# Mutating a minibinder against a blue-light sensor

The target is the sensor of blue-light using FAD from Chromatiaceae.

Target sequence: MFITRLIYCSELSGVDKDAITNILQVSRQKNAKAGITGMLLFNGVYFLQCLEGSRDAVNETYHRIVHDNRHSRPVLLTCEELSQRDFTDWDMAYVPWTAEIRSIVRCFSVDDEFDPYKLGAQSAIGLFRALRDRLPDNEFWSKPLQTA

Starting binder: MTLEEEIAEEGFIVLNNPEKLSKEEQVARAKRLLKKLIEELKDIEEDEEARFMRQDLKEARETLSKEDVSEYEIFNTAMAMMLVAYLYKKRQQ

The predicted pose of the binder on its target:
């Protein structure tokens, strides 16, 4: 038994009202039921997401994302097997686009502007690990938005 | 109700919009949350974390004052303010 980790990026399609809240609300319930953990970063333009879980659950989730009209141009940055999760206690953590987050992201960017389509696999993995290590502990990330 | 509870309640309303508030009403609630956080952070010890927290509140004020604030801007600003509230709470422990 192993953990599948998949990292992808995409752009928000032109539908924006409540799209973020809806994506987070729906994915939280589905991820918890499917045993998927990870992080979602969204800056108003780009999605960058890490999914960890079983092979079947992660692939099924990615296929739903590819067919979701709120995501355009989804690109797989990496998909690999792990002996253990990097994100063990979260459903899906939403990472807000704050001053600290921007400072972390710049450490993995070649340009001043964040463009996840230019991230290599190792840079994307490094970014998510830095976010895990620098941000508040699981208490903040484990609470669903709906329950505040 | 404690200030912490008020902040959590306002944050929940802005983020989840269960009452389907207009954009104007959401901005008004986000501004109330911002005012409470600015007051709470007046006397915190300065360090790198505090500078990020203050920058986020400064950006929140700028964003919420715009004539044409977007739905994403409201959501992200509320998320950032809730993170500031969380960090402040952790500093008190």

All structures here are computed, so every binding effect is a prediction rather than a measurement.

## Trial 1: D56E, N76D, M79A

Q: Which is predicted to bind more tightly, this variant or the starting binder, our baseline?

A: The baseline, by far. Its Asp56 and Asn76 hydrogen-bond to the target backbone at Ala99 and Trp97, while its Met79 meets target Tyr94. Disturbing these may be costly, but the variant cannot be reliably placed.

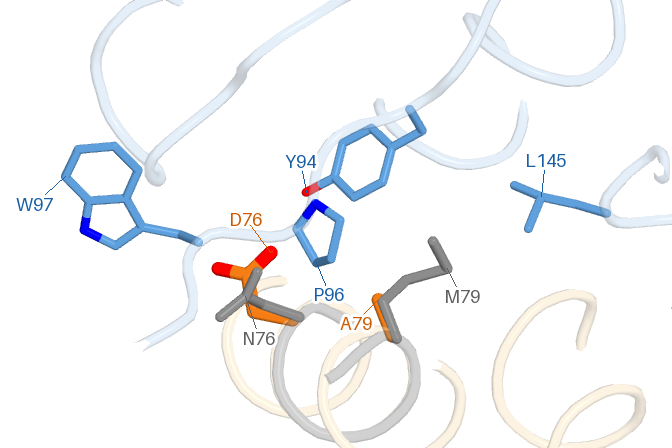
N76D and M79A overlaid on the earlier pose near target Tyr94 and Trp97, with old side chains gray, new ones orange and target residues blue. The close-ups each come from a single predicted structure, whose polar contacts are dashed; the description keeps to bonds found in a majority of the models.

## Trial 2: L15Y, F52V, N76W

Q: Are these mutations expected to increase affinity?

A: No, a large decrease is expected, with no dependable pose. Binder Val52 may not replace phenylalanine's packing against target Ala99, Glu100 and Ser103, and tryptophan may crowd binder position 76.

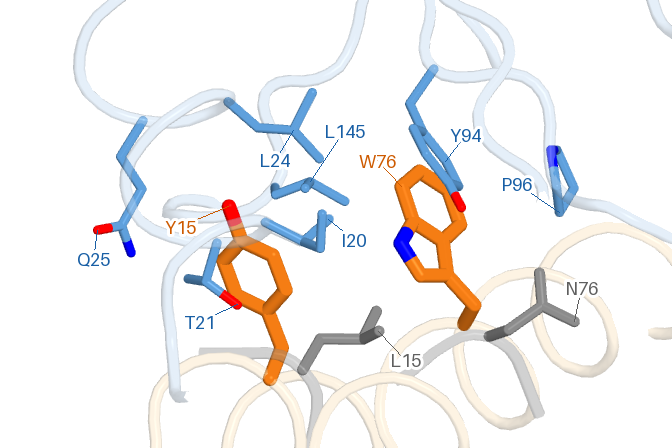
N76W and L15Y overlaid on the earlier pose near target Thr21, Tyr94 and Pro96.

## Trial 3: D56N, E59F

Q: Would this pair disrupt binding?

A: Yes, severely, in the prediction, and the pose becomes uncertain. The binder loses two negative charges, and its Phe59 cannot reproduce glutamate's salt bridge to target Arg102. Neither mutation is isolated.

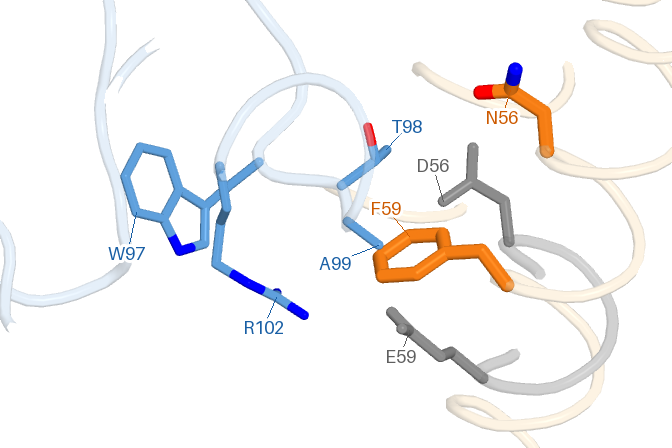
E59F and D56N near target Ala99 and Arg102.

## Trial 4: Y72W, M79A

Q: What happens to complex formation?

A: It is predicted to stay about the same. Binder Trp72 retains tyrosine's contacts, adds target Ile20 and Trp97, and hydrogen-bonds to target Tyr94, which binder Ala79 still touches. Gains and losses may cancel.

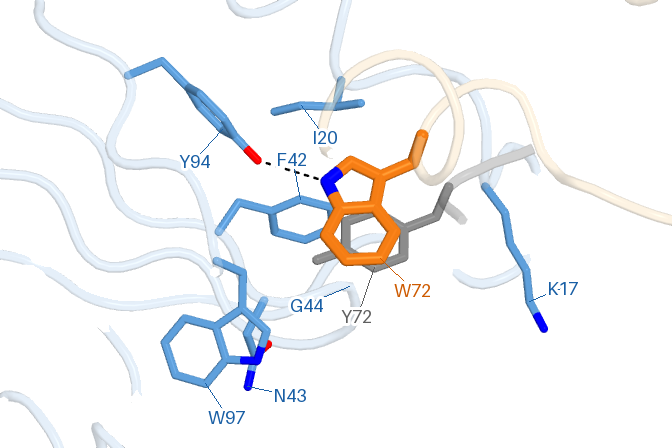
Y72W among target Ile20, Phe42, Tyr94 and Trp97.

## Trial 5: E10D, L87H

Q: Does this variant improve binding?

A: No, predicted binding is neither better nor worse. Binder position 10 has no lasting contact either way, and the new His87 only grazes target Glu100 and Arg134.

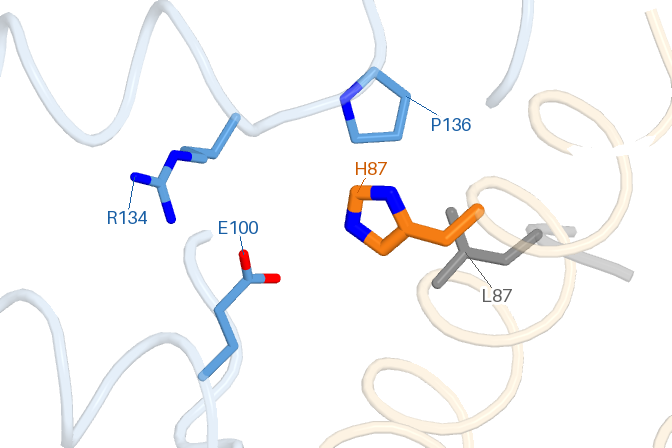
L87H near target Glu100 and Arg134.

## Trial 6: F12Y, N76V

Q: Which should bind more tightly, variant or baseline?

A: The baseline, as modelled. Binder Val76 loses asparagine's hydrogen bond and packing with target Trp97, plausibly because it lacks an amide. The pose shifts, and binder residue 12 moves from target Gln146 and Thr147 to Lys143 and Pro144.

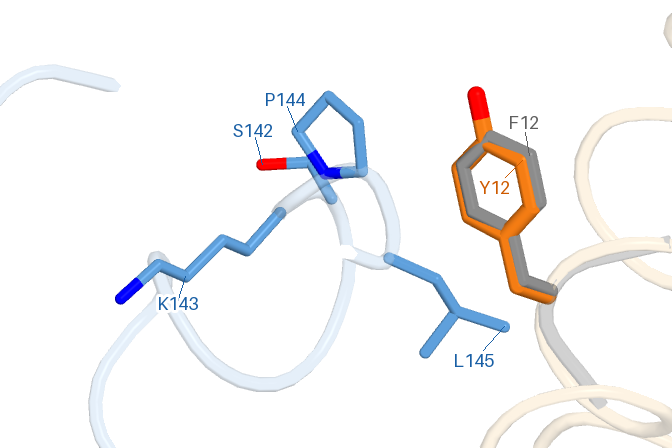
F12Y near target Lys143 and Pro144, with the old binder overlaid on the new pose.

## Trial 7: L15Q, A80E, L83Y

Q: Should we expect higher affinity?

A: No, a decrease is expected, although binder Tyr83 gains hydrogen bonds to target Glu100 and Arg134. The binder shifts, and its Glu80 presses against target Trp97 and Thr98, where a charge may be poorly accommodated.

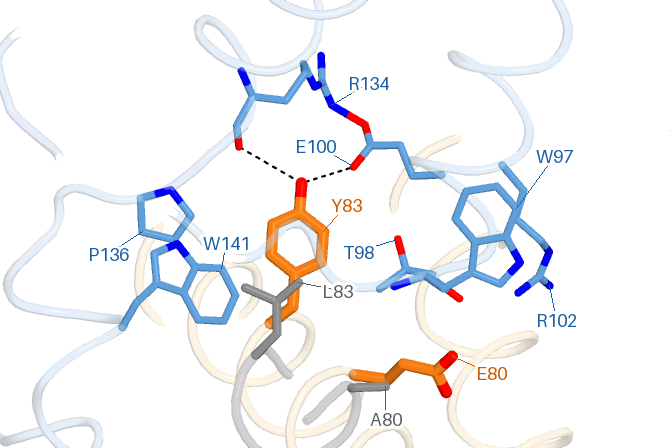
L83Y and A80E near target Trp97, Thr98, Glu100 and Arg134.

## Trial 8: E59Q, L83V, L87N

Q: Would these mutations disrupt binding?

A: No, modelled binding looks undisturbed. Binder Val83 trades target Pro136 and Phe140 for Pro96, Thr98 and Trp141. The salt bridge to target Arg102 disappears, suggesting it is dispensable and casting suspicion on D56N or phenylalanine's bulk in trial 3.

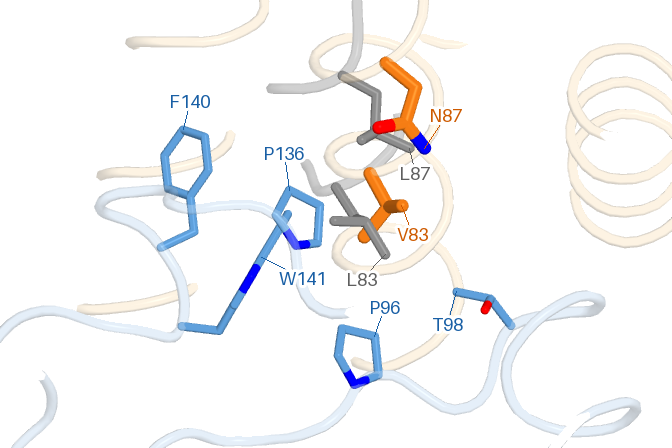
L83V and L87N near target Pro96, Thr98 and Trp141.

## Trial 9: N76Q, L83F

Q: How does complex formation compare with the baseline, still the starting binder?

A: It is predicted to be favoured, and this variant becomes the baseline. Binder Gln76 preserves the hydrogen bond to target Trp97's backbone as the pose shifts. Binder Phe83 spans target Pro96, Thr98, Leu135 and Pro136, a largely nonpolar patch that may suit a broad ring. Either mutation could be responsible.

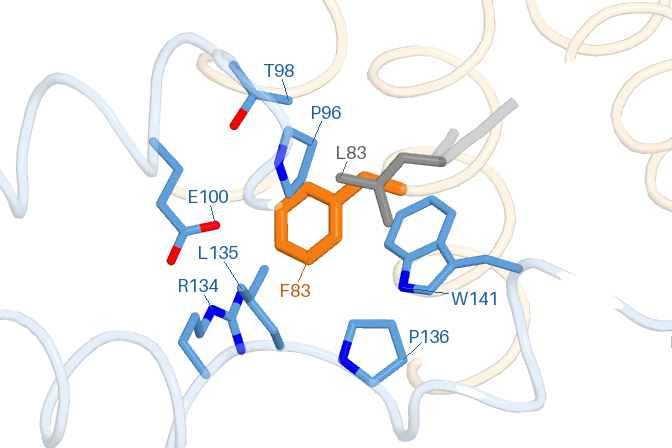
L83F among target Pro96, Thr98, Leu135 and Pro136.

## Trial 10: I7A, F52N, L87H

Q: Is this variant an improvement?

A: No, a large regression is predicted. The binder shifts, and its Asn52 loses the ring's packing against target Ala99, Glu100 and Ser103. That seems the likeliest cause, since the other two positions had little contact to lose.

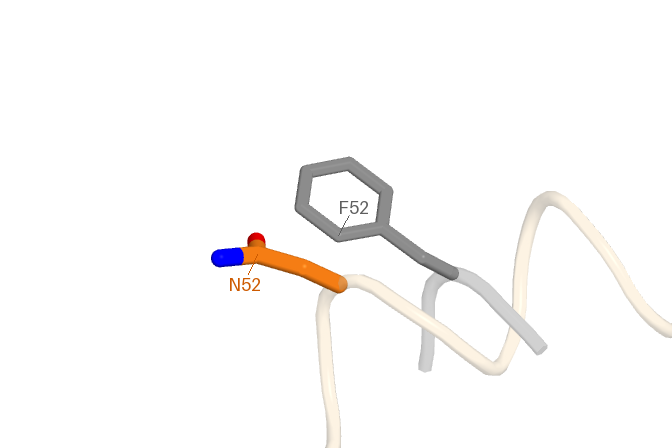
F52N, with the old binder overlaid on the new pose and no target residue near enough to draw.

## Trial 11: A80G, Y86F, L87Y

Q: Does the variant or the baseline bind more tightly?

A: The baseline is predicted to. Contacts do not explain this: binder Phe86 keeps target Pro136 and Phe140, and binder Tyr87 adds hydrogen bonds to target Glu100 and Arg134. Flexible glycine may destabilize the binder's helix.

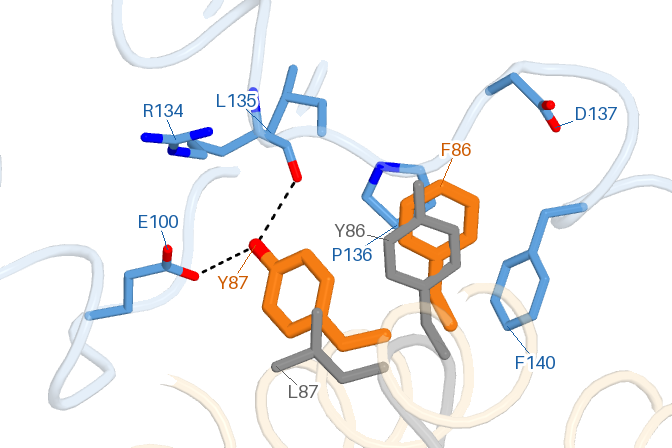
Y86F and L87Y near target Glu100, Arg134, Pro136 and Phe140.

## Trial 12: Q76V, L87G, K89N

Q: Is affinity expected to rise?

A: No, it is expected to fall. The pose shifts and all three positions lose contact. As in trial 6, binder Val76 offers no side-chain hydrogen bond to target Trp97, though another helical glycine may contribute.

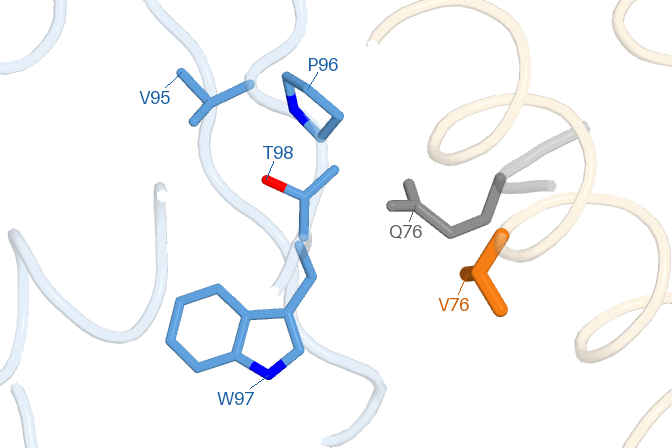
Q76V near target Pro96 and Trp97.

## Trial 13: F52Y, D56E, F83Y

Q: Would this combination disrupt binding?

A: Yes, severe disruption is predicted, leaving no trustworthy pose. Binder Phe52 and Asp56 both sit against target Ala99 in the baseline, where even an extra hydroxyl or methylene may not fit. The contribution of F83Y is unresolved.

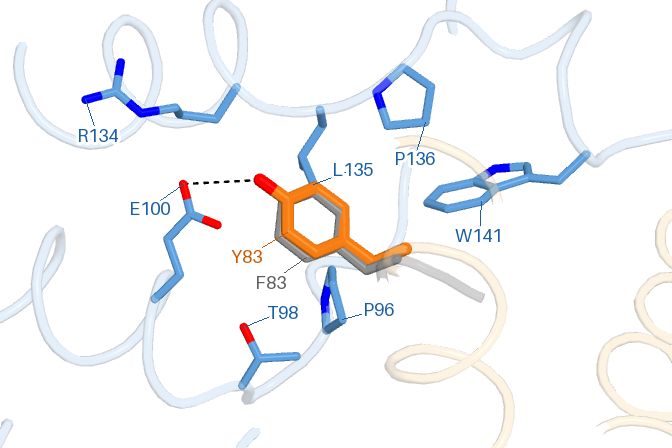
F83Y near target Pro96, Glu100 and Pro136.

## Trial 14: Y72W, K89M

Q: What do you predict for complex formation?

A: It is computed to be essentially unaffected. Binder Trp72 keeps tyrosine's packing but loses its hydrogen bonds to the target backbone at Phe42 and Gly44. Binder residue 89 exchanges target Leu145 for Phe140.

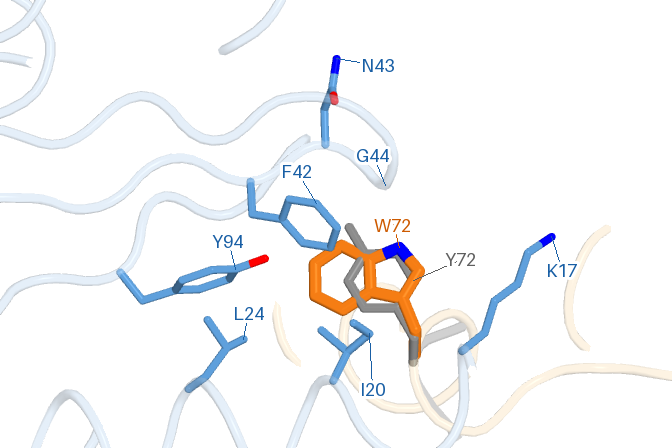
Y72W near target Ile20, Phe42 and Gly44.

## Trial 15: L15Q, N16Q

Q: Does this pair improve binding?

A: No, predicted binding holds level. Binder residue 15 swaps a backbone hydrogen bond to target Gln25 for packing against target Trp141, while binder residue 16 remains marginal.

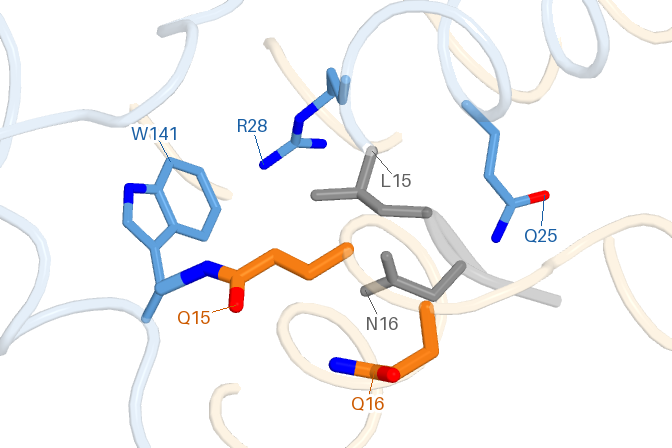
L15Q and N16Q near target Gln25 and Trp141, with the old binder overlaid on the new pose.

## Trial 16: E5R, E71M, M82V

Q: Which is the tighter binder, this variant or the baseline?

A: Neither; they are predicted to be equivalent. Binder Arg5 finds no stable partner, binder Met71 keeps its backbone hydrogen bond to target Asp18, and binder Val82 still reaches target Phe140 and Trp141.

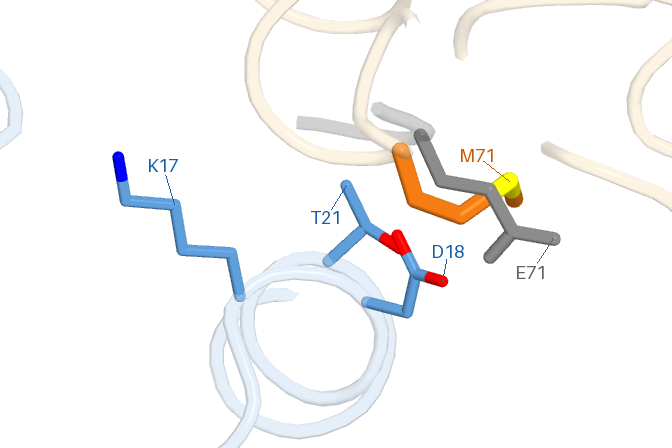
E71M near target Lys17, Asp18 and Thr21.

## Trial 17: F83Y, L87H, K89M

Q: Are these mutations expected to increase affinity?

A: Yes, an increase is expected, and all three are kept. Binder Tyr83 retains phenylalanine's packing, reaches target Ile101 and hydrogen-bonds to target Glu100. Binder His87 hydrogen-bonds to the backbone and side chain of target Arg134, which leucine only brushed. Binder Met89 meets target Phe140. Each substitution has appeared in a variant that brought no gain, so context probably matters.

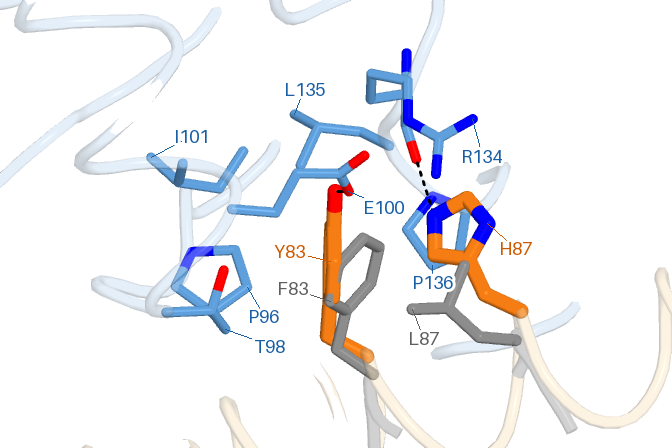
F83Y and L87H near target Glu100, Ile101 and Arg134.

## What the target wants

The best design carries N76Q, L83Y, L87H and K89M, and is predicted to bind better than the start: MTLEEEIAEEGFIVLNNPEKLSKEEQVARAKRLLKKLIEELKDIEEDEEARFMRQDLKEARETLSKEDVSEYEIFQTAMAMMYVAYHYMKRQQ

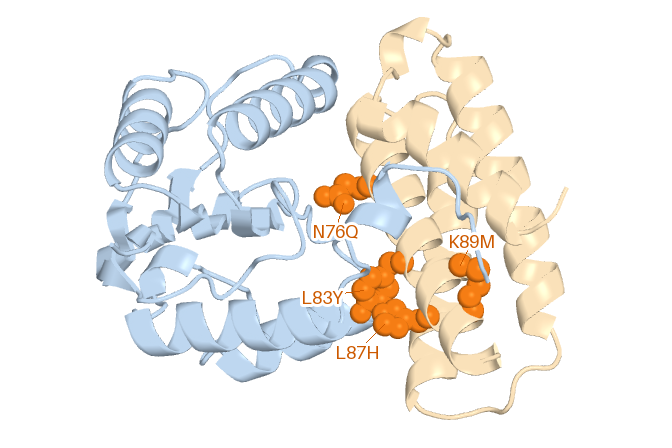
The final complex, with the target pale blue, the binder pale orange and mutated side chains as orange spheres.

The predictions favour keeping binder Phe52 and Asp56 against the target surface around Ala99. Every variant altering either fares far worse, though always with accompanying mutations. They also favour an amide at binder position 76: in the final model, Gln76 rests against target Trp97 and hydrogen-bonds to target Tyr94.

At binder position 83, they favour an aromatic ring between target Pro96 and Pro136, best as tyrosine together with binder His87 and Met89. Binder position 72 accepts tyrosine or tryptophan beside target Phe42, and binder positions 59, 71 and 82 tolerate some change.

The predictions argue against valine, aspartate or tryptophan at binder position 76 and, more tentatively, glutamate at 80 or glycine in that helix. Extra hydrogen bonds alone do not ensure better predicted binding.